A tyrosine on a helix of the target, a DUF4406 domain-containing protein from Flavobacterium, stood out among the acidic side chains around it. In the starting model, all three binding loops (CDRs) of a nanobody met at this residue.

Target sequence: MNKTIYIAGKVTGLPAEPTALKFKEAQDELEAKGFDVINPIELINNPKEDWDVAMNKCLEALEYCDAIFMLPCYTDSKGAMIEHRTATKLGIQIYYELETII

Starting nanobody: EVQLVESGGGLVQAGGSLRLFCAASGFTFSKSAMAWLRQAPGKRREWVAYILPGGTTNYADSVRDRFTISRDNAKNTVSLQMNSLKPEDTAIYFCAAKRGDSGDRRLPESSLDHWGQGTQVTVSS

The predicted pose of the binder on its target:
Amino acid sequence: MNKTIYIAGKVTGLPAEPTALKFKEAQDELEAKGFDVINPIELINNPKEDWDVAMNKCLEALEYCDAIFMLPCYTDSKGAMIEHRTATKLGIQIYYELETII
Amino acid sequence: EVQLVESGGGLVQAGGSLRLFCAASGFTFSKSAMAWLRQAPGKRREWVAYILPGGTTNYADSVRDRFTISRDNAKNTVSLQMNSLKPEDTAIYFCAAKRGDSGDRRLPESSLDHWGQGTQVTVSS
């Protein structure tokens, strides 16, 4: 069975291409380890979508994940902090370093 | 009795479109995650798309810009609009459900509670 890992980190206010690359690199490493991945940039697939609508979609998807991986920038992101609190409330495993995910 | 009945499959030329339908009964459809999966001859079954109770959708990379999953909670149906079809899309397509009252919320194939019989899609060159 493949576990599904959600990637959380700062997106709002950052340049789109370097940010998408950071999420994609994390996704590629997790997929190489045999995990399925929810990448919120791909999930939303609309850079103009309303923040509240996008956040609700991401939180709904997170409920269906086995774990969440926090990119280092997450503390600077309102959305990522909401996802962190949601994962805690739901008992979803939280990871901060890719090397610890097995 | 829970039932998922697929329809809309058939033979289509490459570049064409099909729309699959799945009629659901016997459970609380509006609270259930719904998915489409497919199995090509000689291949493992793979997920294609899912749609969550709140309307959130996700897609396999191979179909992301070509297929659209949608649901109609008033009619208890989920559909898959398939555009720009390729011979590689040839497969039996299955509708599946994960009930909202399940203790396991994950969406891997083994966690899906109910399955349809499948509908054949054949894409010719």

The tyrosine was target Tyr64, and binder Ala33, Leu52 and Leu107 lay against it. Nearby, CDR2 hydrogen-bonded to target Glu60, while CDR3 arginines paired with target Glu63 and Asp66. All structures and binding effects here were computed, not measured. Each candidate was built on the current lead, initially the starting nanobody, and compared with it.

The first candidate carried G54H/G55K in CDR2, where Gly54 hydrogen-bonded through its backbone to target Glu60 and Gly55 grazed the same residue. Under G54H/G55K, predicted binding was far worse. The model could not place the binder reliably. Glycine permits backbone shapes that other residues resist, so either replacement may have distorted the turn.

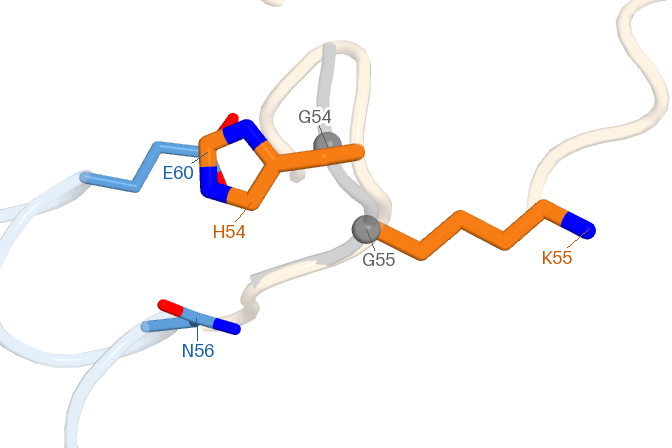
G54H/G55K on the earlier pose, with old side chains in gray, new ones in orange, and target Asn56 and Glu60 in blue. Throughout, dashed lines are the polar contacts of just the one model drawn; the discussion ignores those that don't recur across predictions.

P53Y/T57M changed two lightly engaged CDR2 residues: Pro53 brushed target Glu60 and Tyr64, and Thr57 brushed target Leu43. With this pair, the binder was expected to bind less avidly. No dependable arrangement emerged, but one possible cause was the loss of proline's restraint on the loop.

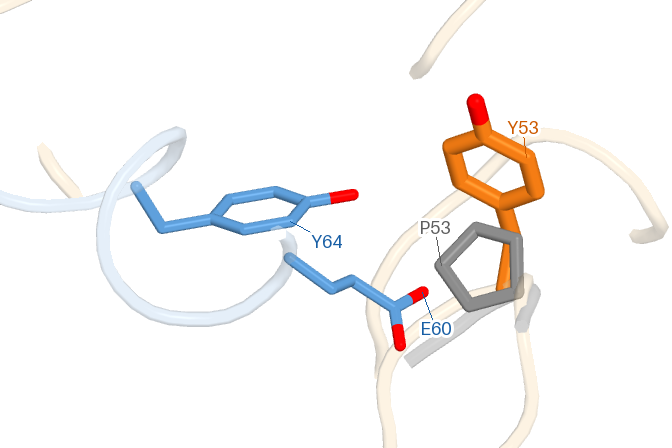
P53Y beside target Glu60 and Tyr64.

L52G/P53Q replaced that proline along with Leu52, which rested against target Glu60 and Tyr64. According to the model, the pair likely diminished binding greatly. The new contacts were uncertain, although glycine, lacking a side chain, could not have supplied leucine's nonpolar packing.

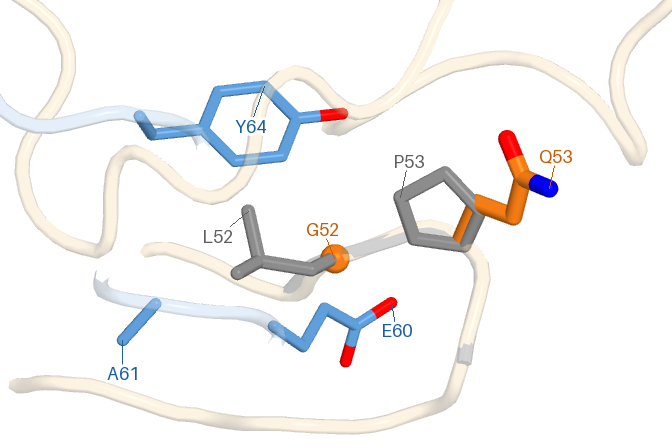
L52G/P53Q on the earlier pose, with target Glu60, Ala61 and Tyr64.

L52Y/N58I exchanged the same leucine and Asn58, a CDR2 residue lying against target Leu43. When it was modeled, the complex was stabilized, and this candidate became the current lead. Tyr52 covered target Ala61 as well as Glu60 and Tyr64, and Ile58 reached target Ile38 in addition to Leu43. The binder also shifted, gaining a backbone hydrogen bond from its Lys31 to Tyr64, a salt bridge from its Lys98 to Asp66, and packing of its Asp113 against target Met1. Isoleucine plausibly suited the aliphatic patch better than a polar amide did, but neither replacement was tested alone.

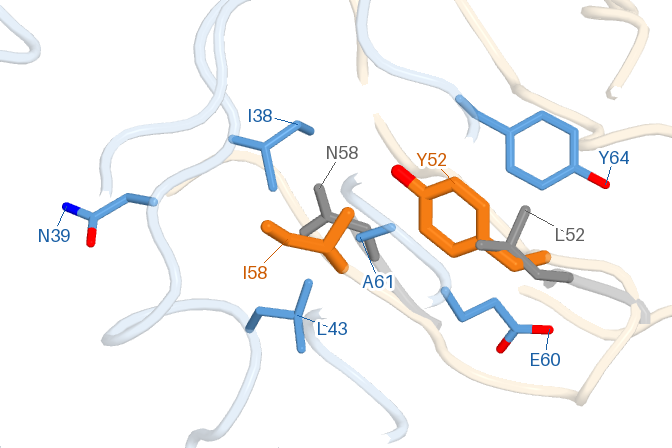
L52Y/N58I among target Ile38, Asn39, Leu43, Glu60, Ala61 and Tyr64.

P108G altered a CDR3 proline that had no lasting contact with the target. Under P108G, computed binding was better, and the replacement joined the current lead. Gly108 only skimmed target Met1, but the binder moved again. Its framework Trp47 settled against Met1, and its Arg105 formed a salt bridge with Glu63 and leaned on Tyr64. The Lys31 hydrogen bond, the Lys98 salt bridge and the packing of Ile58 against target Leu43 were lost. The benefit probably came from a freer backbone that let other residues seat differently.

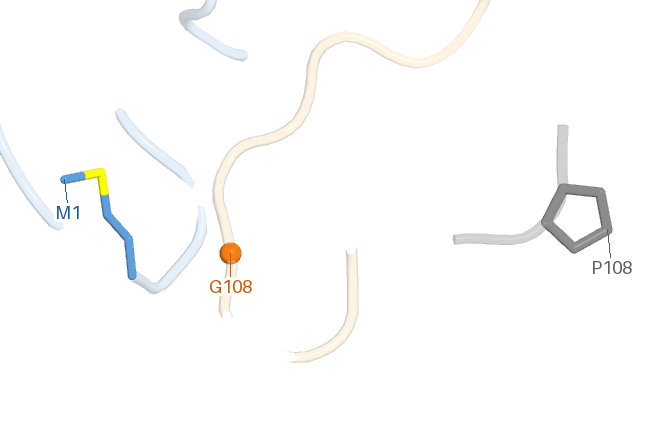
P108G near target Met1, with the old binder laid onto the new pose.

Y52M/R105H involved both CDR2 and CDR3. Binder Tyr52 had covered target Glu60, Ala61 and Tyr64, while Arg105 had engaged Glu63 and Tyr64. With these replacements, the binder was predicted to bind far less avidly. Its position was unresolved. Histidine, being short and mostly neutral, would struggle to keep the salt bridge, and flexible methionine may have packed less firmly.

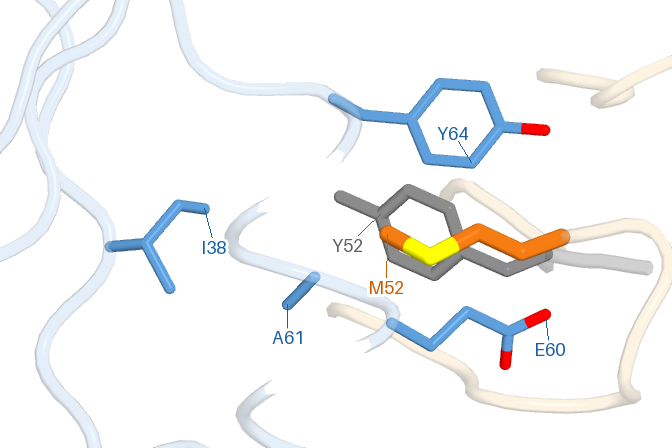
Y52M with target Ile38, Glu60, Ala61 and Tyr64.

Y50L/R105Y replaced CDR2 Tyr50, which lay against target Met1, and the arginine paired with target Glu63. The model indicated that binding was likely much diminished, and it offered no trustworthy geometry. Tyrosine at 105 had no positive charge for the glutamate, which may have mattered, as may the loss of the ring at 50.

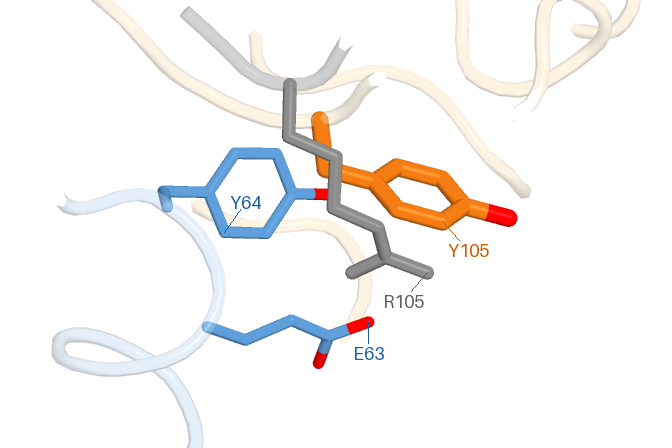
R105Y beside target Glu63 and Tyr64.

In T56D/G108K, the glycine near target Met1 changed together with binder Thr56. That threonine touched target Leu43 and Lys57 and hydrogen-bonded to Glu60 through both backbone and side chain. When the pair was modeled, the complex was strongly destabilized. Contacts could not be assigned, but aspartate would have put a negative charge beside Glu60 in place of a hydroxyl donor, and lysine may have restricted CDR3.

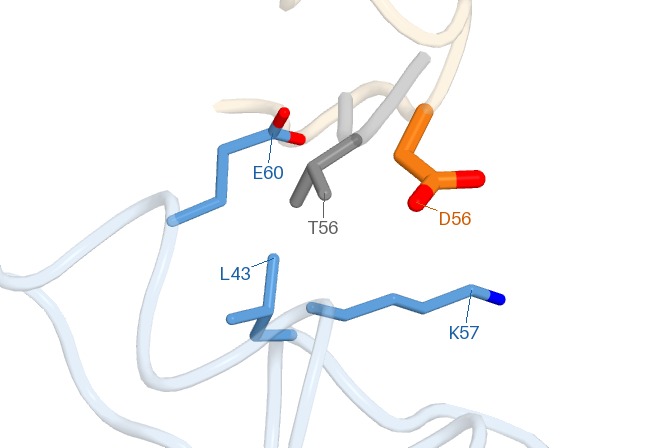
T56D with target Leu43, Lys57 and Glu60.

G54R/R105N changed two binder residues that met target acids, Gly54 at Glu60 and Arg105 at Glu63. Under G54R/R105N, predicted binding was far worse, with no credible placement. Net charge was unchanged, which suggested that an arginine added in the CDR2 turn could not stand in for one positioned at Glu63, or that the turn needed its glycine.

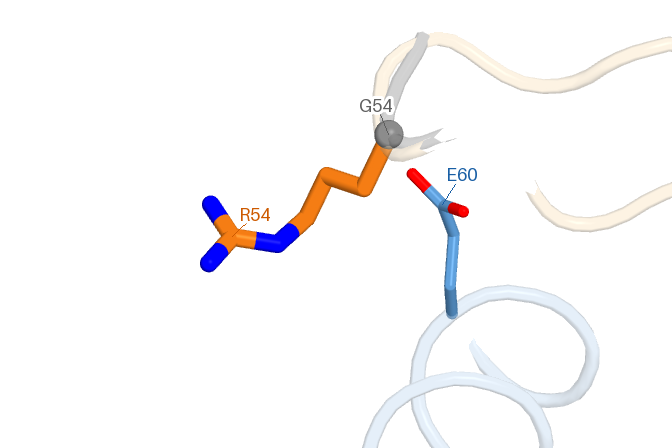
G54R on the earlier pose, next to target Glu60.

Y50F/Y52L replaced both CDR2 tyrosines, Tyr50 against target Met1 and Tyr52 against target Glu60, Ala61 and Tyr64. With this pair, the binder was expected to bind more avidly, and it became the current lead. Phe50 and Leu52 kept those same partners, while binder Arg106 gained a salt bridge with Asp66, an interaction also present in the starting design. Packing at 52 evidently did not require a ring. The salt bridge may have helped, as may a less polar ring beside methionine, but the effects of the two replacements could not be separated.

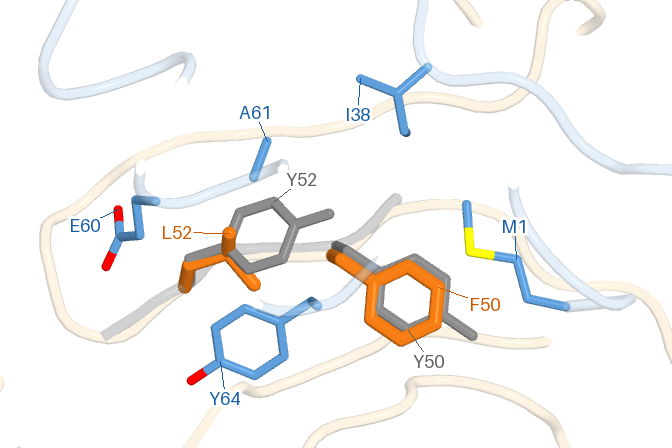
Y50F/Y52L among target Met1, Ile38, Glu60, Ala61 and Tyr64.

L107P changed only the CDR3 leucine that pressed against target Tyr64. By the model's account, it likely diminished binding sharply. No clear binding mode remained. Proline has less reach than leucine and also constrains the backbone, so lost packing, a bent loop or both could have been responsible.

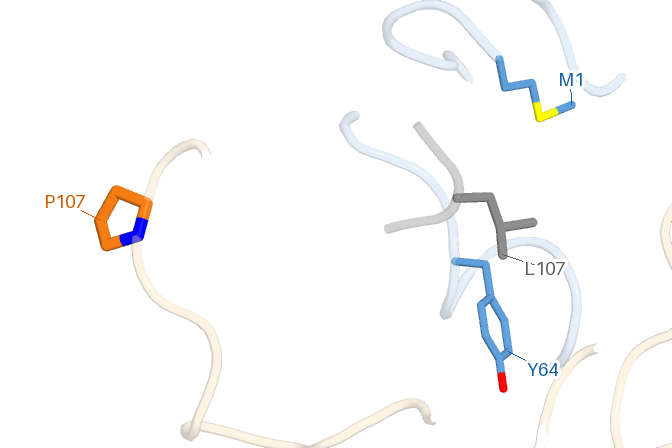
L107P on the earlier pose, with target Met1 and Tyr64.

L52V/G108D altered the leucine spanning target Glu60, Ala61 and Tyr64 and the glycine skimming target Met1. When it was modeled, the complex was greatly destabilized and its geometry left in doubt. Valine may have been too short to span the helix surface, while aspartate would have reduced loop freedom and brought negative charge toward an acidic site.

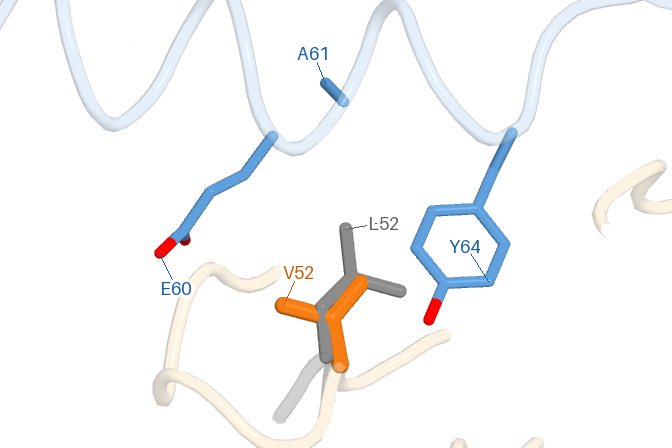
L52V facing target Glu60, Ala61 and Tyr64.

G54N/R106Y replaced the glycine bonded to target Glu60 and binder Arg106, which lay along target Asp66 in a salt bridge. Under these replacements, computed binding was far worse. The interface could not be defined, but tyrosine could not have kept the ion pair. Every replacement of Gly54 had fared badly, though always alongside another change.

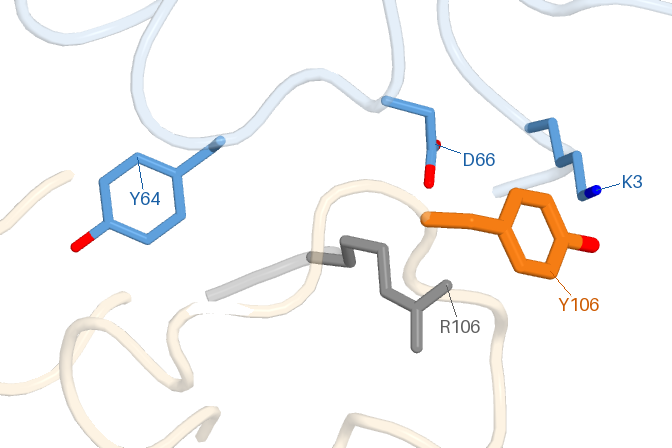
R106Y on the earlier pose, with target Lys3, Tyr64 and Asp66.

R105M/L107P changed two CDR3 residues resting on target Tyr64. In the current lead, Arg105 also hydrogen-bonded to that tyrosine and lay against Glu63 in a salt bridge. With this pair, the binder was predicted to bind much less avidly, and it found no convincing orientation. L107P alone had already done comparable harm, so the cost of uncharged methionine remained unknown.

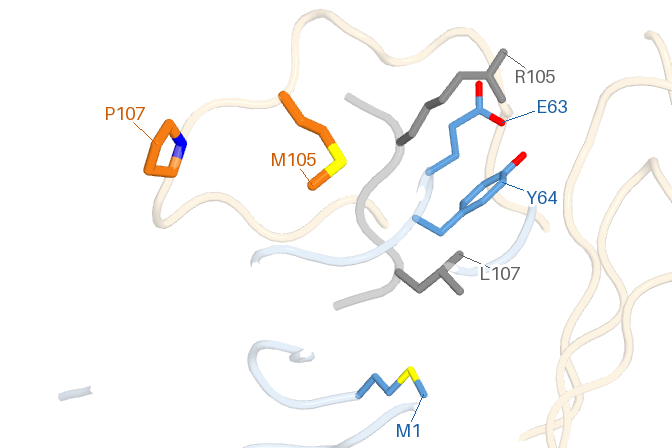
R105M/L107P on the earlier pose, with target Met1, Glu63 and Tyr64.

F50Y/E109D concerned two binder neighbors of target Met1: Phe50 sat against it, and CDR3 Glu109 shared a backbone-to-backbone hydrogen bond with it. The model suggested that the pair likely diminished binding. Tyr50 made no persistent target contact, and Asp109 rested against Met1 without the hydrogen bond. A looser hold on the target's first residue was a plausible cause. Tyrosine at 50 had reached Met1 in an earlier lead, however, so its hydroxyl did not in itself forbid that contact.

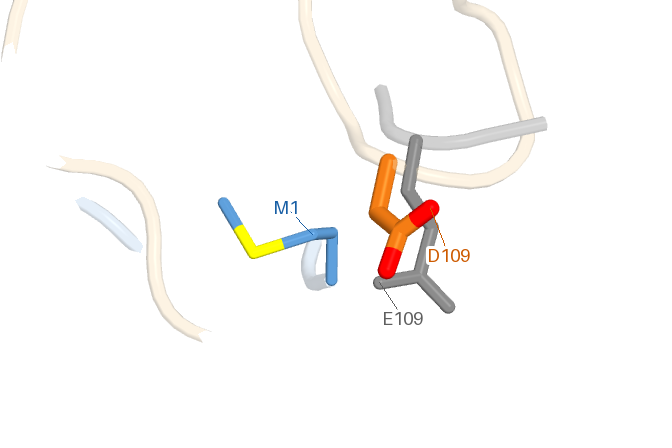
E109D beside target Met1.

G55R/T56Y replaced Gly55, at the edge of target Glu60, and Thr56, which hydrogen-bonded to that glutamate and touched target Leu43 and Lys57. When the pair was modeled, the complex was severely destabilized. No contacts could be read with confidence. Two bulky side chains may have crowded the turn, and tyrosine was unlikely to put its hydroxyl where threonine's had been.

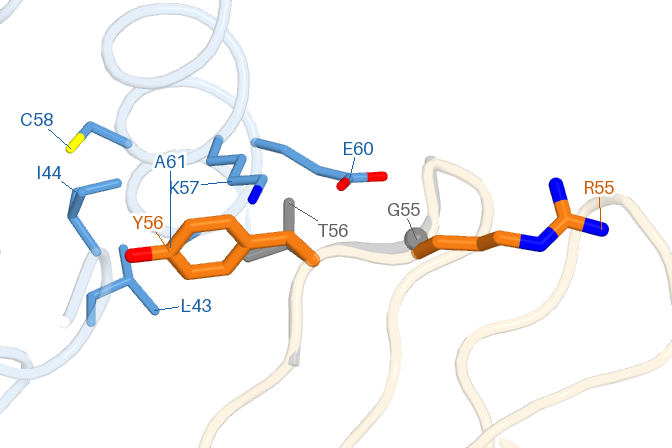
G55R/T56Y on the earlier pose, with target Leu43, Ile44, Lys57, Cys58, Glu60 and Ala61.

The best design overall was the lead produced by Y50F/Y52L. Because position 52 had returned to leucine, it differed from the start by Y50F/N58I/P108G. Its predicted binding was far better than that of the starting nanobody, and its interface was modeled with moderate confidence.

Final nanobody: EVQLVESGGGLVQAGGSLRLFCAASGFTFSKSAMAWLRQAPGKRREWVAFILPGGTTIYADSVRDRFTISRDNAKNTVSLQMNSLKPEDTAIYFCAAKRGDSGDRRLGESSLDHWGQGTQVTVSS

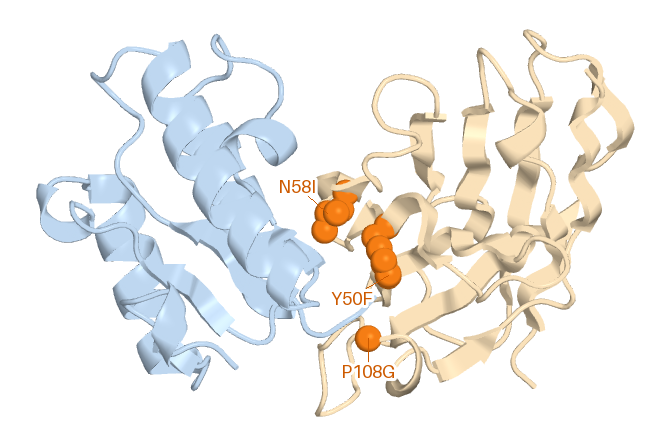
The whole final complex, with the target in pale blue, the binder in pale orange and the Y50F/N58I/P108G side chains as orange spheres.

Taken together, the predictions favored nonpolar packing around target Tyr64, supplied by binder Ala33, Leu52, Pro53 and Leu107, with either leucine or tyrosine workable at 52. They also favored a well-placed partner for each neighboring acid: the Gly54 backbone and Thr56 for target Glu60, Arg105 for Glu63, and Arg106 for Asp66. At the margins, the best design set hydrophobic Ile58 against target Ile38 and held target Met1 with the rings of Trp47 and Phe50 and the backbone of Glu109. Glycine at binder position 108 was the only improvement shown by a replacement made alone. Binder Asp61 remained near the like charges of target Glu31 and Glu42, a possible liability that went untested.

The clearest thing to avoid in the predictions was proline at 107. On the less direct evidence of paired replacements, they also disfavored side chains at glycines 54 and 55, loss of Pro53, glycine, valine or methionine at 52, acidic or bulky residues at 56, charged residues at 108, and loss of the arginine at 105 or 106.